Binder design review: bacterial NADH-quinone oxidoreductase subunit C

Target sequence: MTEEKKRPEEHSASLANQMPEDPRLTEAKRYCEEIVTLLKETFGETVIVDASVQKNMYYAPMLTVQSEKIADVARFLRDDPRTRFDFLNDLHGIDMKETLDVFYFLQSFTTGRFLALKVRAHRDAPHVPSVTSVWPTADWQEREAYDLLGIIFDGHPNLKRILLPEDWEGHPLRKDYVQYDEGV

Starting minibinder sequence: DARREFIRKFISVLREFHDDYDESYEKKEKLKSELKNLKKEYYEKFNSDELVIILDNFLDKIELIARIFKDS

All structures and binding changes were computed predictions, not laboratory measurements.

Candidate 1. R67S shortened an arginine in the binder's helix 3 that lay against target Asn56 and hydrogen-bonded to its backbone. The candidate was predicted to bind more tightly and became the working design. Ser67 only grazed target Asn56 and Met57, so added contact did not explain the gain.

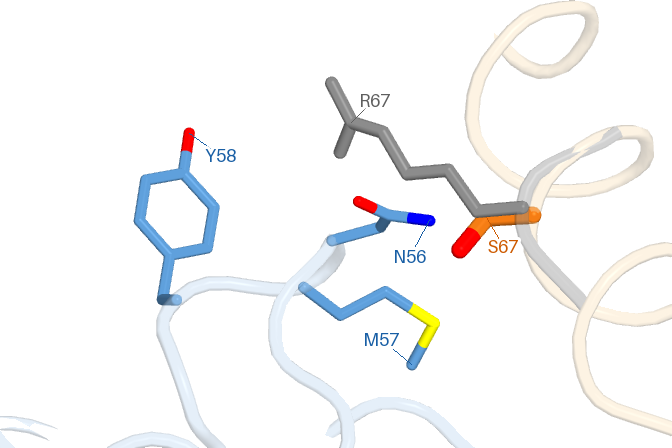
R67S beside target Asn56, Met57 and Tyr58, with the old side chain gray, the new one orange and target residues blue. Each close-up shows one of several predicted models, with close polar atoms joined by dashes; the discussion ignores those that don't recur across predictions.

Candidate 2. L64V/I68Q changed two hydrophobic residues in helix 3: Leu64 touched target Met57, Asp90 and Phe105, and Ile68 touched target Ile94 and Phe103. The pair came out behind in the prediction. Both new residues met target Phe103, and Gln68 kept Ile94 and hydrogen-bonded to His92, but binder Phe58 lost target His92 and Glu144. Reduced hydrophobic coverage may have been the cost.

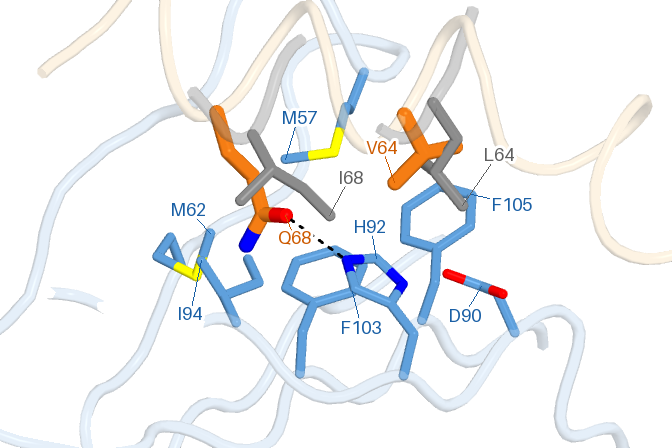
L64V/I68Q with target Met57, His92, Ile94, Phe103 and Phe105.

Candidate 3. R4W/I11T altered helix 1, where Arg4 formed a salt bridge with target Asp167 and touched Trp168, and Ile11 nestled among target Leu164, Trp168 and Pro172. The candidate was expected to be a much weaker binder. It could not be placed reliably on the target; losing the charge pair, the hydrophobic contact or both might explain this.

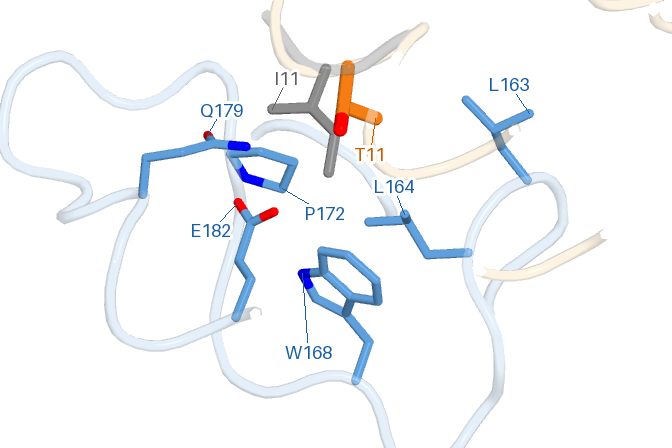
I11T with target Leu164, Trp168 and Pro172.

Candidate 4. H18Q/E50L replaced a helix 1 histidine that hydrogen-bonded to target His92 and touched Leu173, and a loop glutamate that brushed target Ile162. The substitutions were predicted to diminish binding. Gln18 stayed against target Leu173 and bonded to its backbone, and Leu50 reached target Trp140. Binder Phe58 lost target Glu144, however, possibly reflecting a less favorable seating of helix 3.

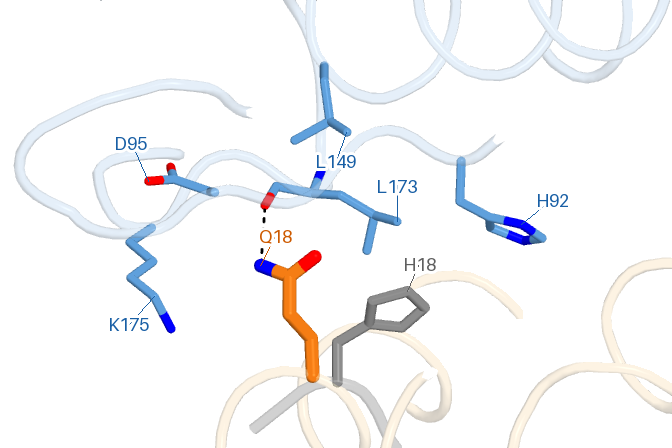
H18Q with target His92, Leu173 and Lys175.

Candidate 5. L51P/K61I changed helix 3, where Leu51 rested on target Leu163, and Lys61 formed salt bridges with target Asp90 and Glu144 and bonded to the Leu91 backbone. The combination was predicted to be harmful. Pro51 met target Ile162, Ile61 merely touched target Asp90, and binder Asn57 left target Trp140. Either the lost polar bonds or proline's backbone constraint could have been responsible.

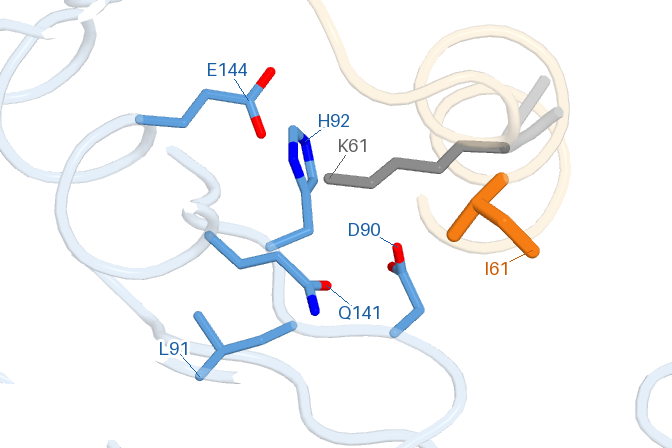
K61I with target Asp90, Leu91 and Glu144.

Candidate 6. I68M put a longer, unbranched side chain where helix 3 met target Ile94 and Phe103. The candidate was predicted to bind more weakly. Met68 lay against target Met57 and Phe105 instead, while binder Leu64 lost target Met57 and binder Phe58 lost target His92. This suggested that shape mattered here as well as hydrophobicity.

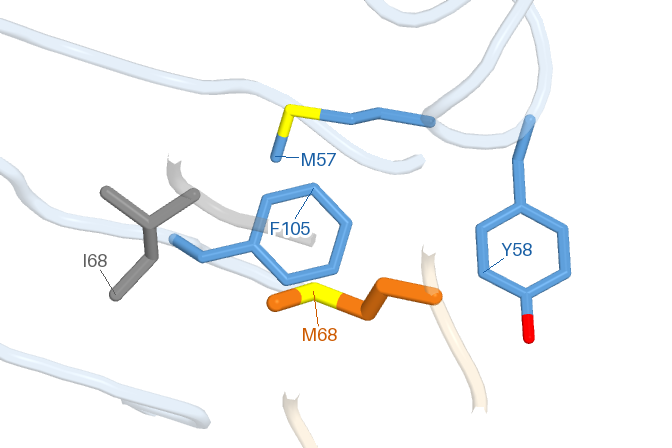
I68M with target Met57, Tyr58 and Phe105, the old binder overlaid on the new pose.

Candidate 7. R8V/I68Q removed a helix 1 arginine paired with target Asp181, along with the isoleucine on target Ile94 and Phe103. The prediction put this candidate behind the working design. No dependable bound arrangement emerged, so contacts could not explain the result. Glutamine at binder position 68 looked suspect after candidate 2, though neither candidate isolated it.

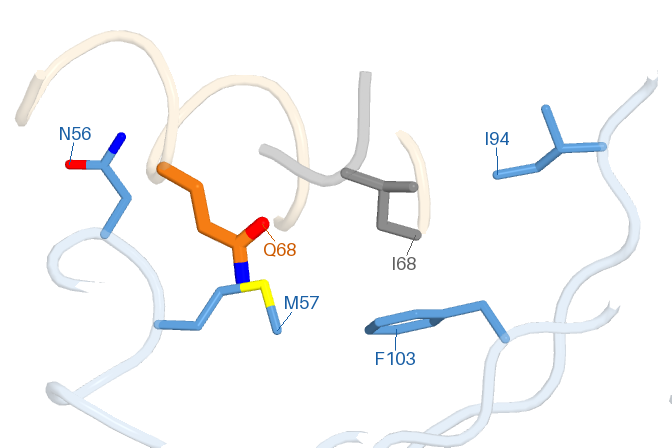
I68Q with target Ile94 and Phe103, the variant overlaid on the earlier design's pose.

Candidate 8. I54T placed a smaller, more polar residue where helix 3 pressed against target Ile162 and Leu163. It was predicted to diminish binding. Thr54 made only glancing contact with target Glu144 and Ile162, suggesting that this nonpolar loop segment needed isoleucine's larger hydrocarbon surface.

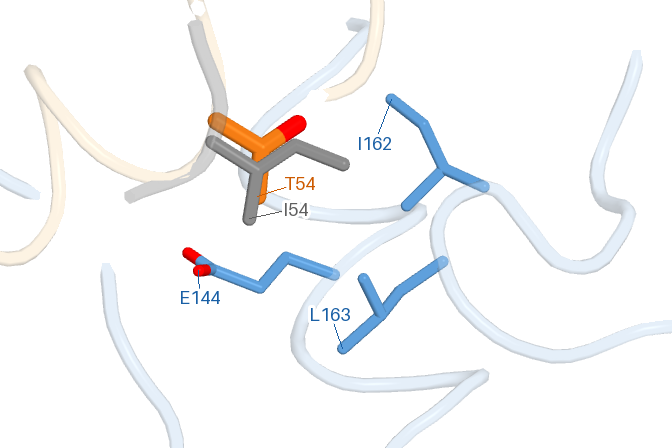
I54T with target Glu144, Ile162 and Leu163.

Candidate 9. R15M/S67E replaced a helix 1 arginine that touched target Tyr177 and bonded to the backbone of Pro172 and Arg174, plus the serine near target Asn56 and Met57. A weaker binder was expected. Met15 touched target Tyr177 and Gln179, and Glu67 hydrogen-bonded to target Asn56. Those contacts may not have offset the lost backbone bonds or binder Phe58's departure from target His92 and Glu144.

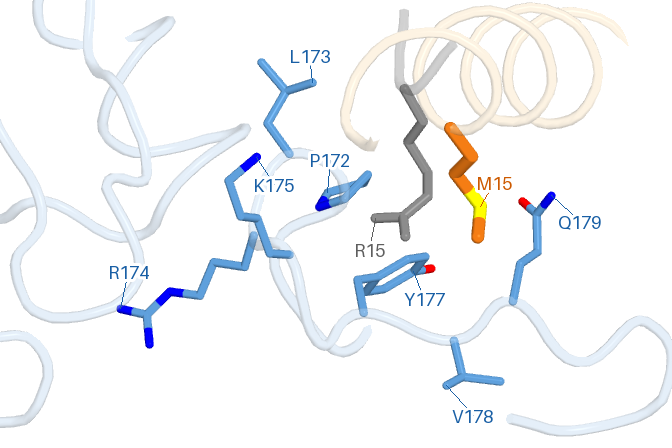
R15M with target Pro172, Arg174, Tyr177 and Gln179.

Candidate 10. N57T/K61S changed the helix 3 asparagine against target Trp140 and the lysine bridging target Asp90 and Glu144. The candidate was predicted to bind more weakly. Thr57 made no lasting contact, while Ser61 hydrogen-bonded to target Asp90 and touched His92. The short side chains probably left this part of the interface underfilled.

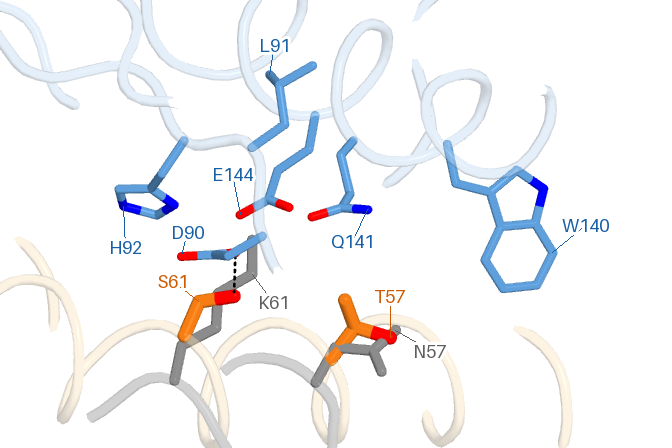
N57T/K61S with target Asp90, His92, Trp140 and Glu144.

Candidate 11. R8H/L14W altered helix 1, where Arg8 paired with target Asp181 and Leu14 lightly touched target Leu148 and Leu173. The pair came out far behind in the prediction. The binder's placement was too uncertain to assign contacts. Tryptophan may have been too bulky, but its effect could not be separated from losing the arginine.

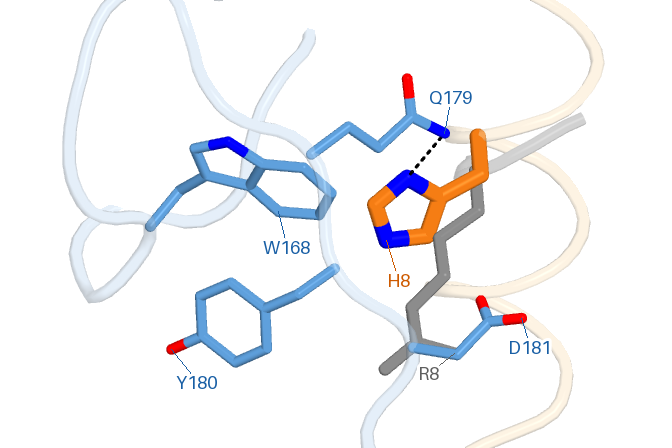
R8H with target Trp168, Gln179 and Asp181.

Candidate 12. D22E/K61F lengthened a helix 2 aspartate with no stable target contact and put an aromatic ring in place of the lysine paired with target Asp90 and Glu144. The substitutions were predicted to boost binding, and both entered the working design. Glu22 stayed off the interface, Phe61 lay against target His92 and Ile94, and binder Asn57 gained hydrogen bonds to target His92 and Glu144. The lysine's salt bridges thus appeared dispensable when ring packing and neighboring bonds replaced them.

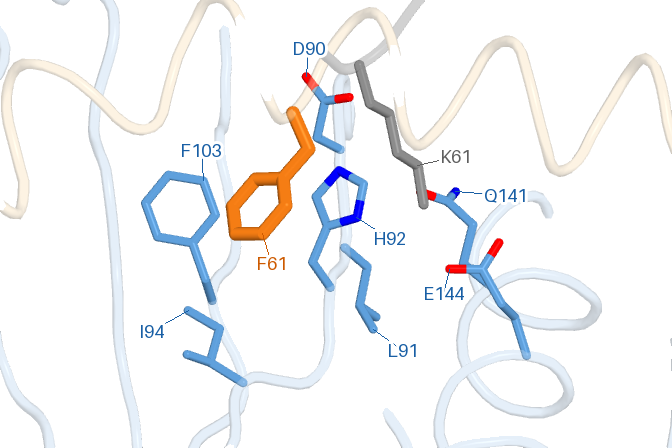
K61F with target Asp90, His92, Ile94 and Glu144.

Candidate 13. I53P/K70R changed Ile53, early in helix 3 against target Trp140, and Lys70, which had no steady partner. The pair was predicted to be helpful and was carried forward. Pro53 kept the tryptophan contact and Arg70 remained free. Binder Asn57 gained a bond to the target's Leu91 backbone and binder Ile7 reached target Leu163, so a subtle repositioning may have contributed.

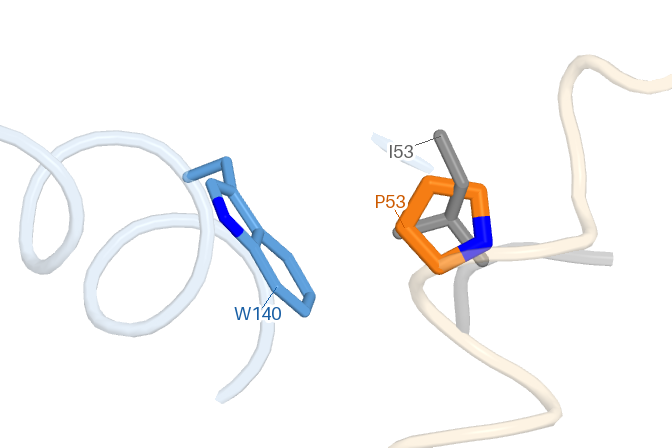
I53P with target Trp140.

Candidate 14. L14F/F61Y enlarged the helix 1 leucine near target Leu148 and Leu173 and added a hydroxyl to the ring on target His92 and Ile94. The candidate was expected to be a weaker binder. Phe14 touched target Leu173, but Tyr61 lost target Ile94, binder Ile11 lost target Leu164, and binder Asn57 lost its bond to target Leu91. Extra bulk at either site could have disturbed the fit.

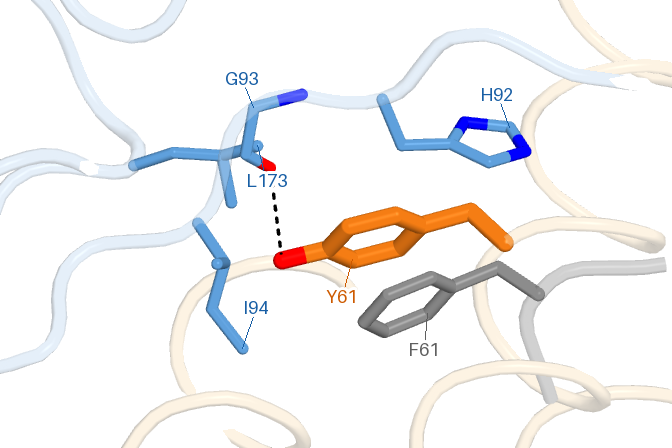
F61Y with target His92, Gly93, Ile94 and Leu173.

Candidate 15. R15Q removed the charge from the helix 1 residue that touched target Pro172 and Tyr177 and bonded to the Pro172 backbone. It was predicted to be harmless, leaving binding about the same, and was not adopted. Gln15 kept the backbone bond and added one to target Gln179, suggesting that hydrogen bonding mattered more here than charge.

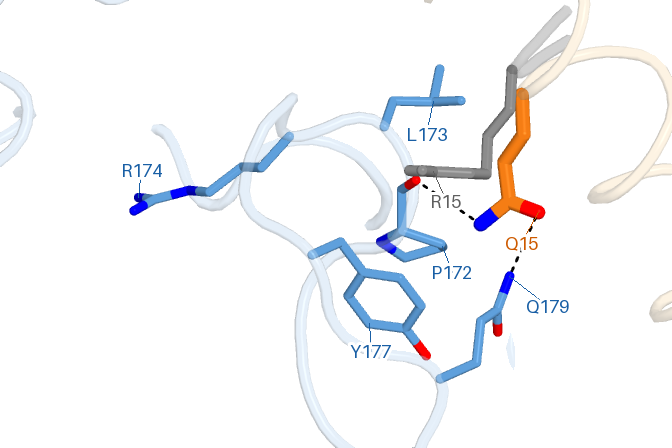
R15Q with target Pro172, Tyr177 and Gln179.

Candidate 16. F10L/N57H replaced the helix 1 phenylalanine on target Leu163 and the helix 3 asparagine contacting target Leu91, His92, Trp140 and Glu144. The candidate came out ahead in the prediction, and both substitutions were kept. Leu10 still touched target Leu163. His57 hydrogen-bonded to target His92, Gln141, Glu144 and the Leu91 backbone while resting against Trp140. This broader network was a plausible cause, although N57H was not tested alone.

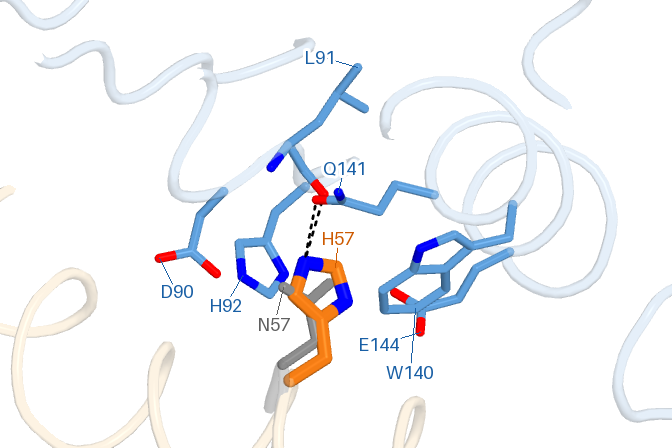
N57H with target Leu91, His92, Trp140, Gln141 and Glu144.

Candidate 16, carrying F10L/D22E/I53P/N57H/K61F/R67S/K70R, was the best design overall. It was predicted to bind far more tightly than the start, with a confidently modelled interface.

Final sequence: DARREFIRKLISVLREFHDDYEESYEKKEKLKSELKNLKKEYYEKFNSDELVPILDHFLDFIELIASIFRDS

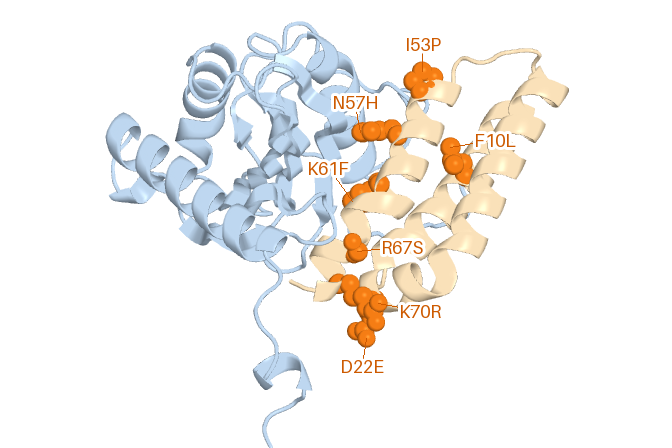
The final complex, with the target pale blue, the binder pale orange and side chains differing from the start as orange spheres.

The predictions favored two binder helices offering hydrophobic side chains around a polar center. In helix 3, that center was His57, whose ring could both pack and hydrogen-bond among target His92, Gln141 and Glu144. Around it, the favored design placed Ile54 on target Ile162, Phe58 on target Glu144, Leu148 and Leu173, and Phe61 on target His92 and Ile94. Binder Leu64, Ile65, Ile68 and Phe69 covered the nonpolar patch around target Phe103, and a small serine was preferred to arginine at binder position 67.

In helix 1, the favored design set nonpolar Ile7, Leu10 and Ile11 against the target loop bearing Leu163, Leu164 and Trp168. It also had a positive Arg4 facing target Asp167, and a hydrogen-bond donor, arginine or glutamine, at position 15 for the target's Pro172 backbone.

The clearest substitutions to avoid were I54T and I68M, each predicted to be harmful alone. The largest predicted losses came from R4W/I11T and R8H/L14W, which both removed an arginine from helix 1 and introduced a tryptophan, although neither pair showed which substitution was responsible.